Recognition of a DUF6183 family protein by a helical minibinder

The binder covers a largely helical surface on a DUF6183 family protein from Actinomycetes. Aromatic and aliphatic side chains form a hydrophobic patch there, flanked by charged residues and a short loop.

Target sequence: MAAGTPWAPPSRPRAGWTRRRPVRKNGRPWWTSRPSTCIRRSSPPRRRAAGGDSEAWVFRTDEEVEPDRVPALLPTLPMGCVEGLGTTGRFEIARRPADEIWSLLFATASVGSRGAHGAFGRLWAWKSLAALSDTPADASAEEVEHHVRRTTWFHFESDAEWFCNDAFTDYGIAALSPDRRRIAVLAATDTV

Starting binder, 64 residues: MKKKLSKEEIEELLKEIEWAQKELKKYKKKNPDKDSDNDIRYMFLKQFEEDKIELKKIRKEFKK

Backbone model:
């Protein structure tokens, strides 16, 4: 392909990119989306709220998603953490190395937490990385590390009303699988 | 809204922590080049040990 050729958008939205239920070529949804019970349980505890809020989703597509397209795709997905942004809402996203995602989850798990809450947060930070990288809950540490290293990670923030606008304890993580057909999302906020 | 863990929850948490420590120790033995103070897995091992100490203190309070 010639360098500098502008990318032309498709003549209609791709099925996996709608803000509502995506539609496949045969009329079925393009995404299989559902809350991940494992990822939701993996929300780290917060300094002010032992029962802080989170949402977690797994989106699967038949069409590969290029990593460079994830920033434009993510705010179109049917998630509370990106809902209602419109043209004036802030949505910031950056591709990050896996170690920064580790550090983010550790930092949020450790804030103001001691004893049982700290232990709970740190254990679930580990399990969150496993779930986001499509790794079984009982996988070995080596297995988790290999999956995490092959995953493409994004950190995002938004002005969606779902967030309480506490920048330190509010975060979004998106994980694109190596085959580029699975996007897992974890978002967390302090509801108090 | 949970403010206090039950005795059963503490025991289960201790079991999960010990499992995680075993897995991280196995990983370290297989990957000695990654054994440094700055490695997040090493930090995990240290923090889990502190967690066990605190949980065991809480468990003792239930037995009183």
């Amino acid at each position: 392909m010639a360098a500098g050729t502008p990318w032309a958008p498709p003549s209609r939205p791709r099925a996996g990119w709608t803000r509502r239920r995506p539609v496949r070529k045969n009329g079925r949804p393009w995404w299989t989306s559902r809350p991940s019970t494992c990822i939701r349980r993996s929300s780290p505890p917060r300094r002010r709220a032992a029962g802080g809020d989170s949402e977690a989703w797994v989106f699967r597509t038949d069409e590969e998603v290029e990593p460079d397209r994830v920033p434009a795709l993510l705010p179109t997905l049917p998630m509370g953490c990106v809902e209602g942004l419109g043209t004036t809402g802030r949505f910031e996203i950056a591709r990050r190395p896996a170690d920064e995602i580790w550090s983010l989850l550790f930092a949020t798990a450790s804030v103001g937490s001691r004893g049982a809450h700290g232990a709970f947060g740190r254990l679930w930070a580990w399990k969150s990385l496993a779930a986001l990288s499509d790794t079984p809950a009982d996988a070995s540490a080596e297995e988790v590390e290999h999956h995490v290293r092959r995953t493409t990670w994004f950190h995002f923030e938004s002005d969606a009303e779902w967030f309480c606008n506490d920048a330190f304890t509010d975060y979004g993580i998106a994980a694109l699988s190596p085959d580029r057909r699975r996007i897992a999302v974890l978002a967390a906020t302090d509801t108090v | 809204m949970k403010k206090k863990l039950s005795k059963e929850e503490i025991e289960e948490l201790l079991k999960e922590i010990e499992w995680a420590q075993k897995e991280l120790k196995k990983y370290k033995k297989k990957n000695p080049d990654k054994d440094s103070d700055n490695d997040i897995r090493y930090m995990f091992l240290k923090q889990f040990e502190e967690d066990k100490i605190e949980l065991k203190k809480i468990r003792k309070e239930f037995k009183k």

The binder lays two helices across this surface, and each candidate is made from, and compared with, the best design so far. All structures are computed, and every effect reported rests on a model's assessment of the interface, not on measurement.

The first candidate changes F to L at position 44 and F to Q at position 48. The binder's F44 rests on target F106 and W126, and its F48 on target R122 and L123. With both mutations, predicted binding drops. The model cannot place this binder reliably. Loss of broad aromatic faces from the hydrophobic patch is a likely cause, though either mutation could be responsible.

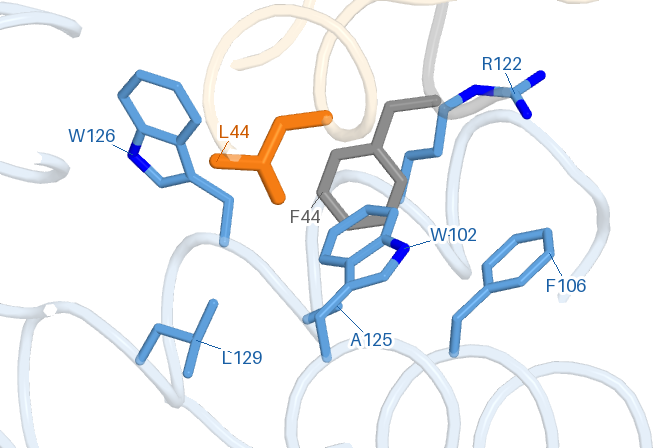
F to L at position 44 near target F106 and W126, with the old side chain gray, the new one orange and target residues blue. These views use one predicted model apiece and draw its polar contacts as dashes; the text goes by what most predictions agree on, which may be fewer bonds.

The next candidate changes E to D at position 16 and F to Y at position 44, the ring against target F106 and W126. Binder E16 lies along target L123 and forms a salt bridge with K127. Following these mutations, the binder is predicted to bind more weakly, and its position becomes uncertain. Aspartate may be too short for the bridge, or the tyrosine hydroxyl may be unwelcome among nonpolar neighbors.

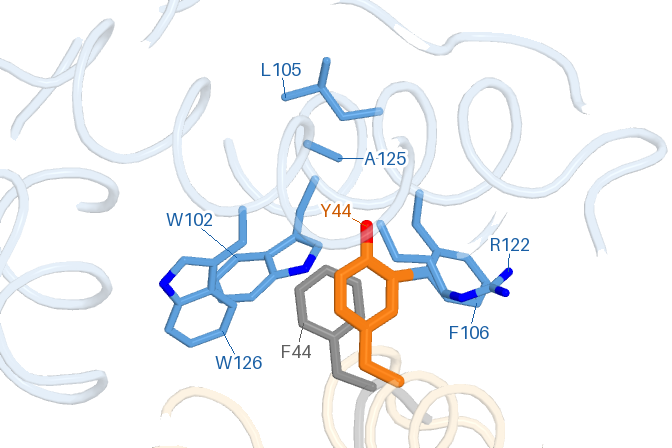
F to Y at position 44, with target F106, R122 and W126.

Another pairs R to T at position 41 with Q to E at position 47. Binder R41 forms a salt bridge with target E145, while Q47 touches target R122. In this variant the modelled interaction is weakened, and no dependable arrangement emerges. Threonine cannot make the salt bridge, and a new acid near R122 apparently does not compensate.

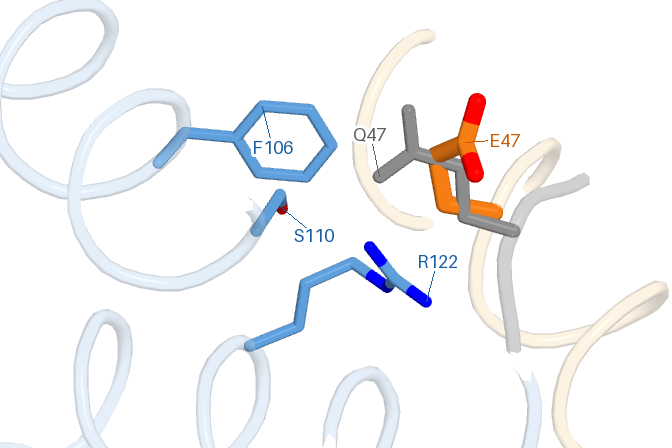
Q to E at position 47, with target F106, S110 and R122.

E to M at position 16 alters only the residue that meets target L123 and K127. The variant shows reduced predicted binding, with its placement in doubt. Methionine offers a flexible chain for L123 but no charge for K127, which suggests that the ion pair matters.

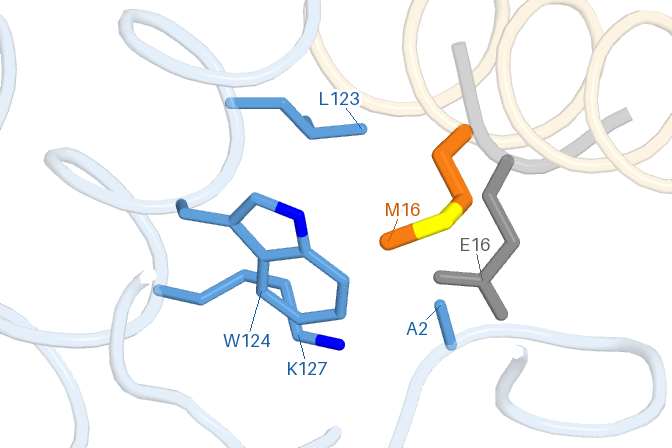
E to M at position 16, with target L123, W124 and K127.

E to K at position 23 replaces a glutamate that touches target S140 and hydrogen-bonds to the backbone of A141. Binding falls, according to the model, which finds no settled fit. An exposed backbone NH near the start of a helix suits a carboxylate, and lysine probably fails because it cannot accept that hydrogen bond.

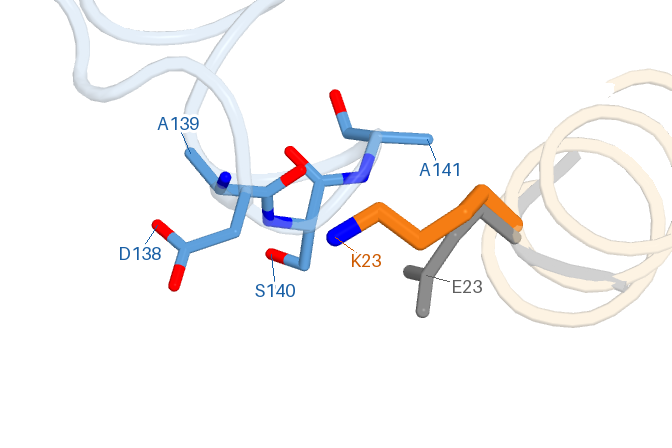
E to K at position 23, overlaid on the earlier design's pose, with target S140 and A141.

E to I at position 16 returns to the contact with target L123 and K127. After this mutation the binder is expected to hold the target more weakly, and it cannot be located with confidence. As with methionine, a hydrophobic side chain seems a poor trade for the salt bridge.

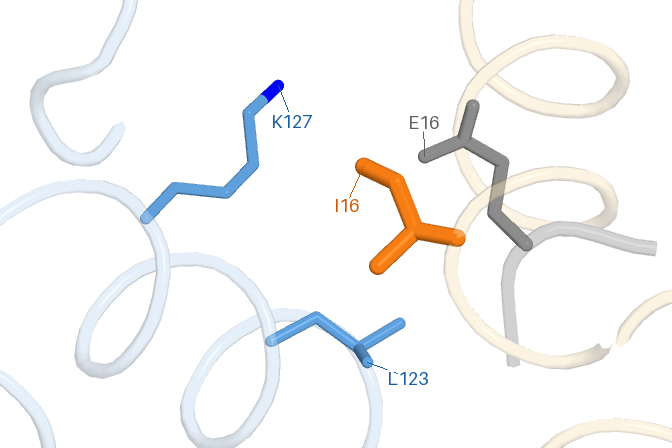
E to I at position 16, with target L123 and K127.

D to T at position 51 exchanges an aspartate that sits against target A119 and pairs with R122. The computed interaction is weakened, leaving the geometry unresolved. Threonine is similar in size but neutral, so the missing partner for the arginine is the likely reason.

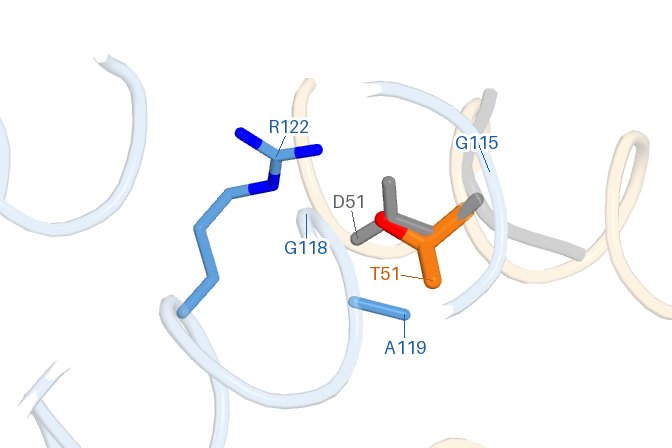
D to T at position 51, overlaid on the earlier design's pose, with target A119 and R122.

The next candidate combines E to Y at position 16, E to A at position 23 and K to R at position 30. The original residues engage target L123 and K127, S140 and A141, and E142, respectively. This variant shows reduced binding in the prediction and has no reliable orientation. Arginine could still pair with E142, so suspicion falls on the lost glutamates, although the effects cannot be separated.

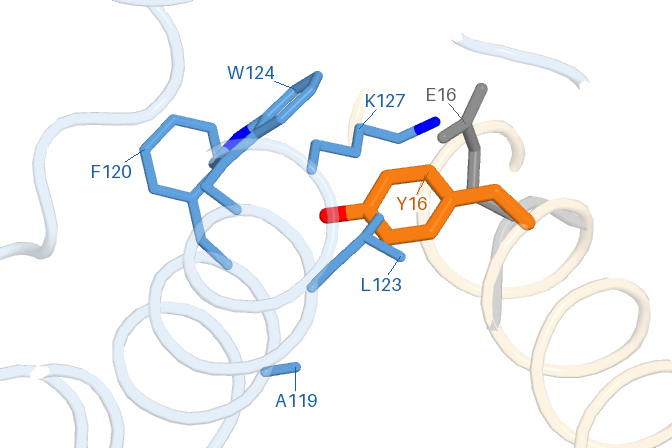
E to Y at position 16, overlaid on the earlier design's pose, with target F120, L123 and K127.

D to W at position 51 puts an indole in place of the acid beside target A119 and R122. Predicted binding drops sharply, and the model settles on no clear complex. Tryptophan gives up the charge, as threonine does, and its bulk probably also crowds the target backbone, which would explain the larger penalty.

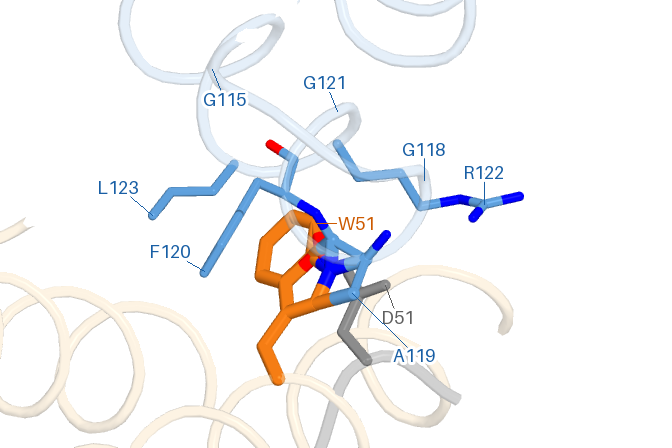
D to W at position 51, with target G118, A119 and R122.

A to I at position 20 enlarges a residue that only grazes target L123. Following this mutation, the binder is predicted to bind more strongly. I20 reaches target W126, while binder W19 gains contact with target A139, and binder R41 pairs with target D99 and lies against E145. Isoleucine appears to fill space that alanine leaves empty beside the indole. This becomes the best design so far, and I20 is carried forward.

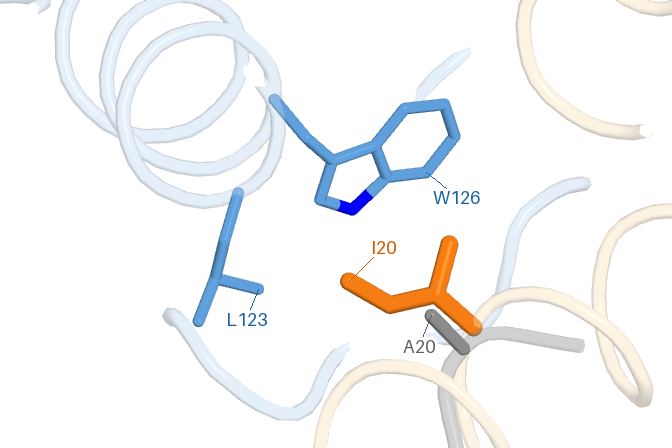
A to I at position 20, with target L123 and W126.

The next candidate changes L to F at position 24 and Y to H at position 27. Binder L24 touches target W126, and Y27 lies across target A141, E142 and E145. The modelled interaction is greatly weakened, with no trustworthy placement. Phenylalanine may be too large beside W126, or the smaller, more polar histidine may cover the target helix poorly.

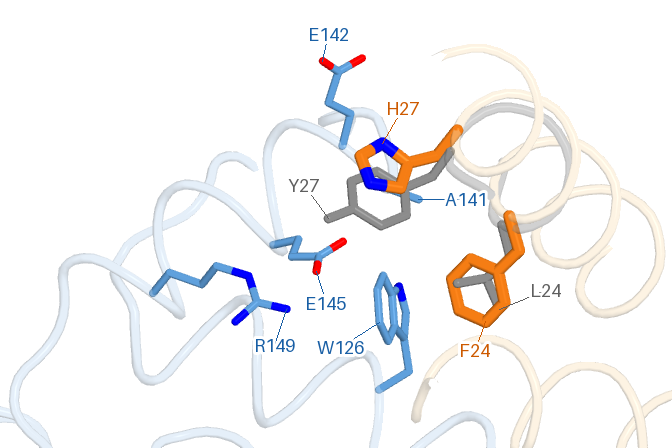
L to F at position 24 and Y to H at position 27, with target W126, A141, E142 and E145.

Another combines E to I at position 23 with K to W at position 34. Binder E23 touches target S140 and A141 and bonds to the latter's backbone, while K34 lies near the like charge of target R149. The variant shows much reduced predicted binding and an uncertain fit. Any relief from repulsion is plausibly outweighed by the lost hydrogen bond, though the tryptophan may carry its own cost.

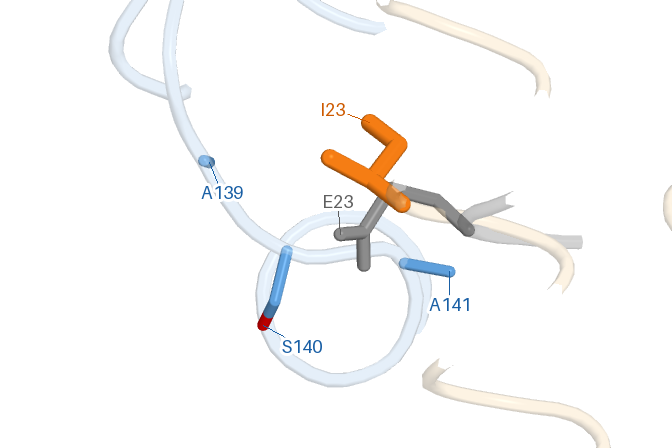
E to I at position 23, with target A139, S140 and A141.

The following candidate changes K to D at position 3, W to F at position 19 and K to D at position 63. Neither lysine has a steady target contact, and binder W19 rests on target D138 and A139. Binding rises, according to the model. D3 makes a backbone hydrogen bond with target H117, F19 keeps only the D138 contact, and D63 still has no steady partner. The contacts do not show which mutation helps, and all three pass into the best design so far.

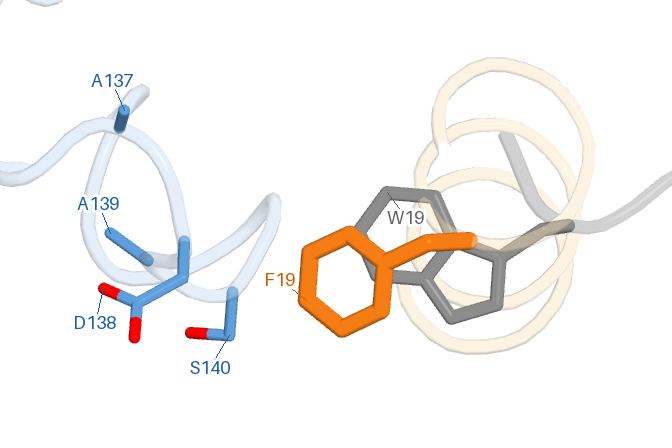
W to F at position 19, with target D138, A139 and S140.

L to K at position 24 comes together with F to Y at position 48. The leucine adjoins target W126, and the phenylalanine covers target R122 and L123. With these mutations the binder is expected to bind far more weakly, and its position is undetermined. Both bring polar groups into the hydrophobic patch, where shedding their water is probably costly.

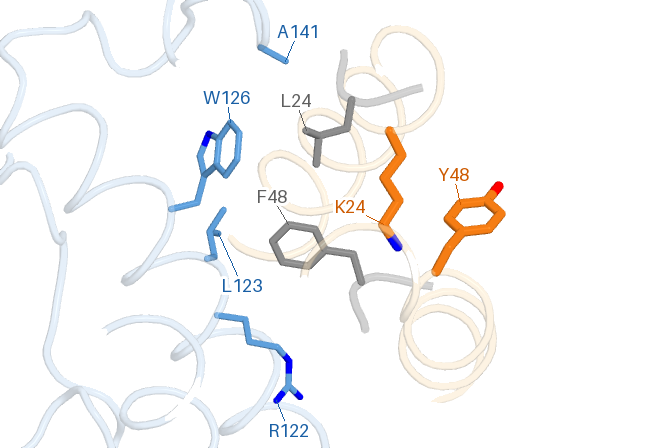
L to K at position 24 and F to Y at position 48, overlaid on the earlier design's pose, with target R122, L123 and W126.

E to Q at position 23 is paired with F to I at position 48, altering the contacts with target S140 and A141 and with R122 and L123. The computed interaction is severely weakened, and no convincing complex forms in the model. Glutamine is a weaker hydrogen-bond acceptor than glutamate, and isoleucine lacks a flat face for the arginine. Either could account for the loss.

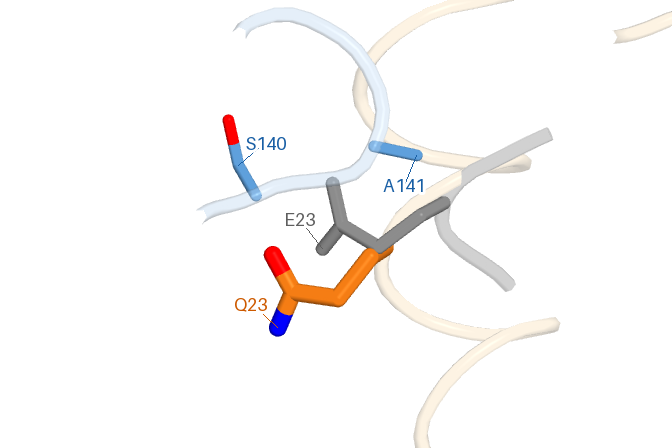
E to Q at position 23, with target S140 and A141.

The next candidate changes Y to F at position 27 and Q to A at position 47. Binder Y27 spans target A141, E142 and E145, and Q47 now touches target F106 as well as R122. The variant shows improved predicted binding. Both new residues keep the same neighbors, and binder I58 comes to touch target G115. Trimming polar groups may allow closer seating, and alanine favors a helix, but neither mutation can be credited alone. Both join the best design so far.

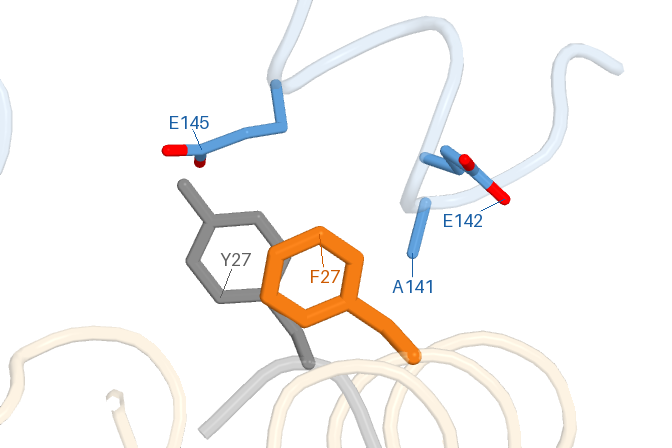
Y to F at position 27, with target A141, E142 and E145.

I to L at position 20 swaps the residue against target W126 for its isomer. Predicted binding drops, so isoleucine stays. Leucine still touches W126, and the contacts alone do not explain the difference. Since isoleucine outperforms both alanine and leucine, shape presumably matters along with size.

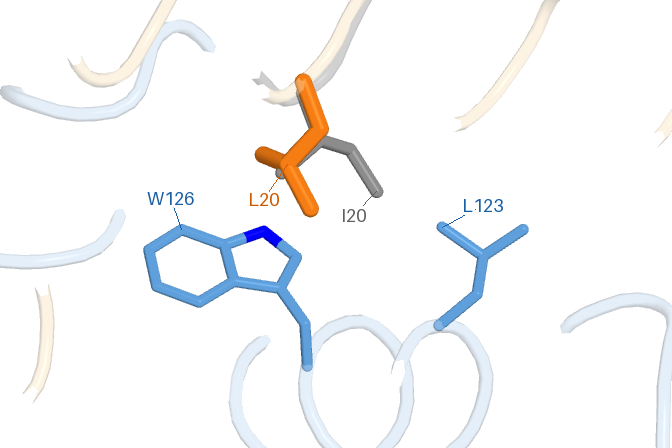
I to L at position 20, with target L123 and W126.

L to G at position 13 removes a side chain that rests on target F120. Following this mutation, the binder is predicted to bind more strongly, and the glycine is kept. G13 only brushes target F120 and L123, but binder L5 and L55 now reach F120, while I58 leaves target G115. Glycine usually destabilizes a helix, yet here the vacated space may let the other leucines close around the ring.

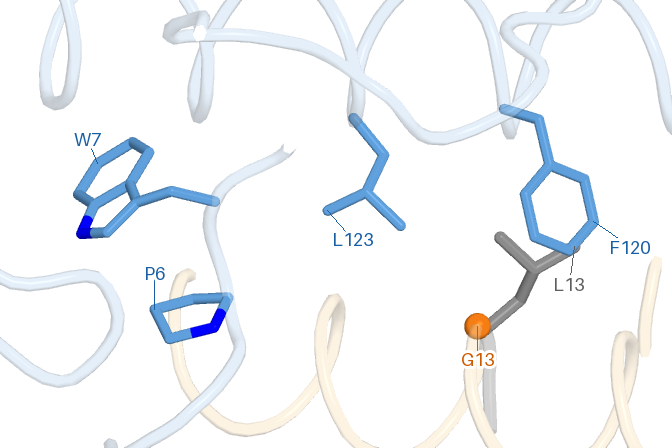
L to G at position 13, with target F120 and L123.

This candidate is the best design overall, with a confidently modelled interface and predicted binding far above that of the start. It differs from the starting binder by D3, G13, F19, I20, F27, A47 and D63.

Final sequence: MKDKLSKEEIEEGLKEIEFIQKELKKFKKKNPDKDSDNDIRYMFLKAFEEDKIELKKIRKEFDK

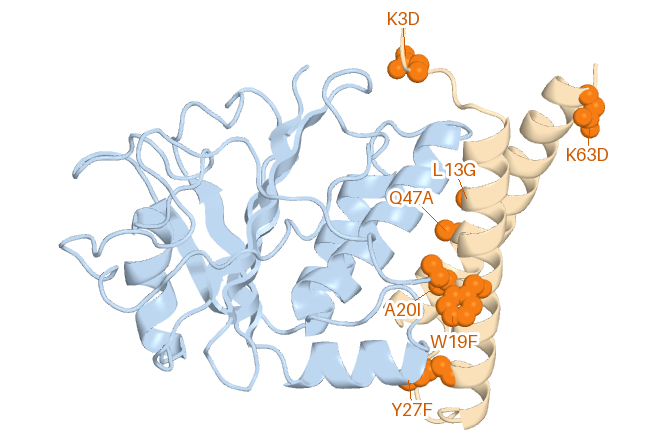
The final complex, with the target pale blue, the binder pale orange and side chains that differ from the start as orange spheres.

For this target, the predictions favor a closely fitted hydrophobic center. Binder F44 and F48, with I20, L24 and I40, cover target W102, F106, R122, L123 and W126. Isoleucine is preferred at position 20, and every candidate that alters 24, 44 or 48 fares worse, though always with a second mutation present. Around target F120, the model prefers room at binder position 13, with L5 and L55 supplying the contact. Phenylalanines at 19 and 27 and alanine at 47 are compatible with stronger predicted binding, but their individual contributions are unknown.

At the rim, the predictions favor acids at binder positions 16, 23 and 51, facing target K127, the A141 backbone and R122. Binder K30 and R41 complement target E142 and E145, with less direct evidence for their importance. The changes to avoid are neutralizing or reversing those acids, adding bulk at position 51, and introducing polar groups into the hydrophobic center.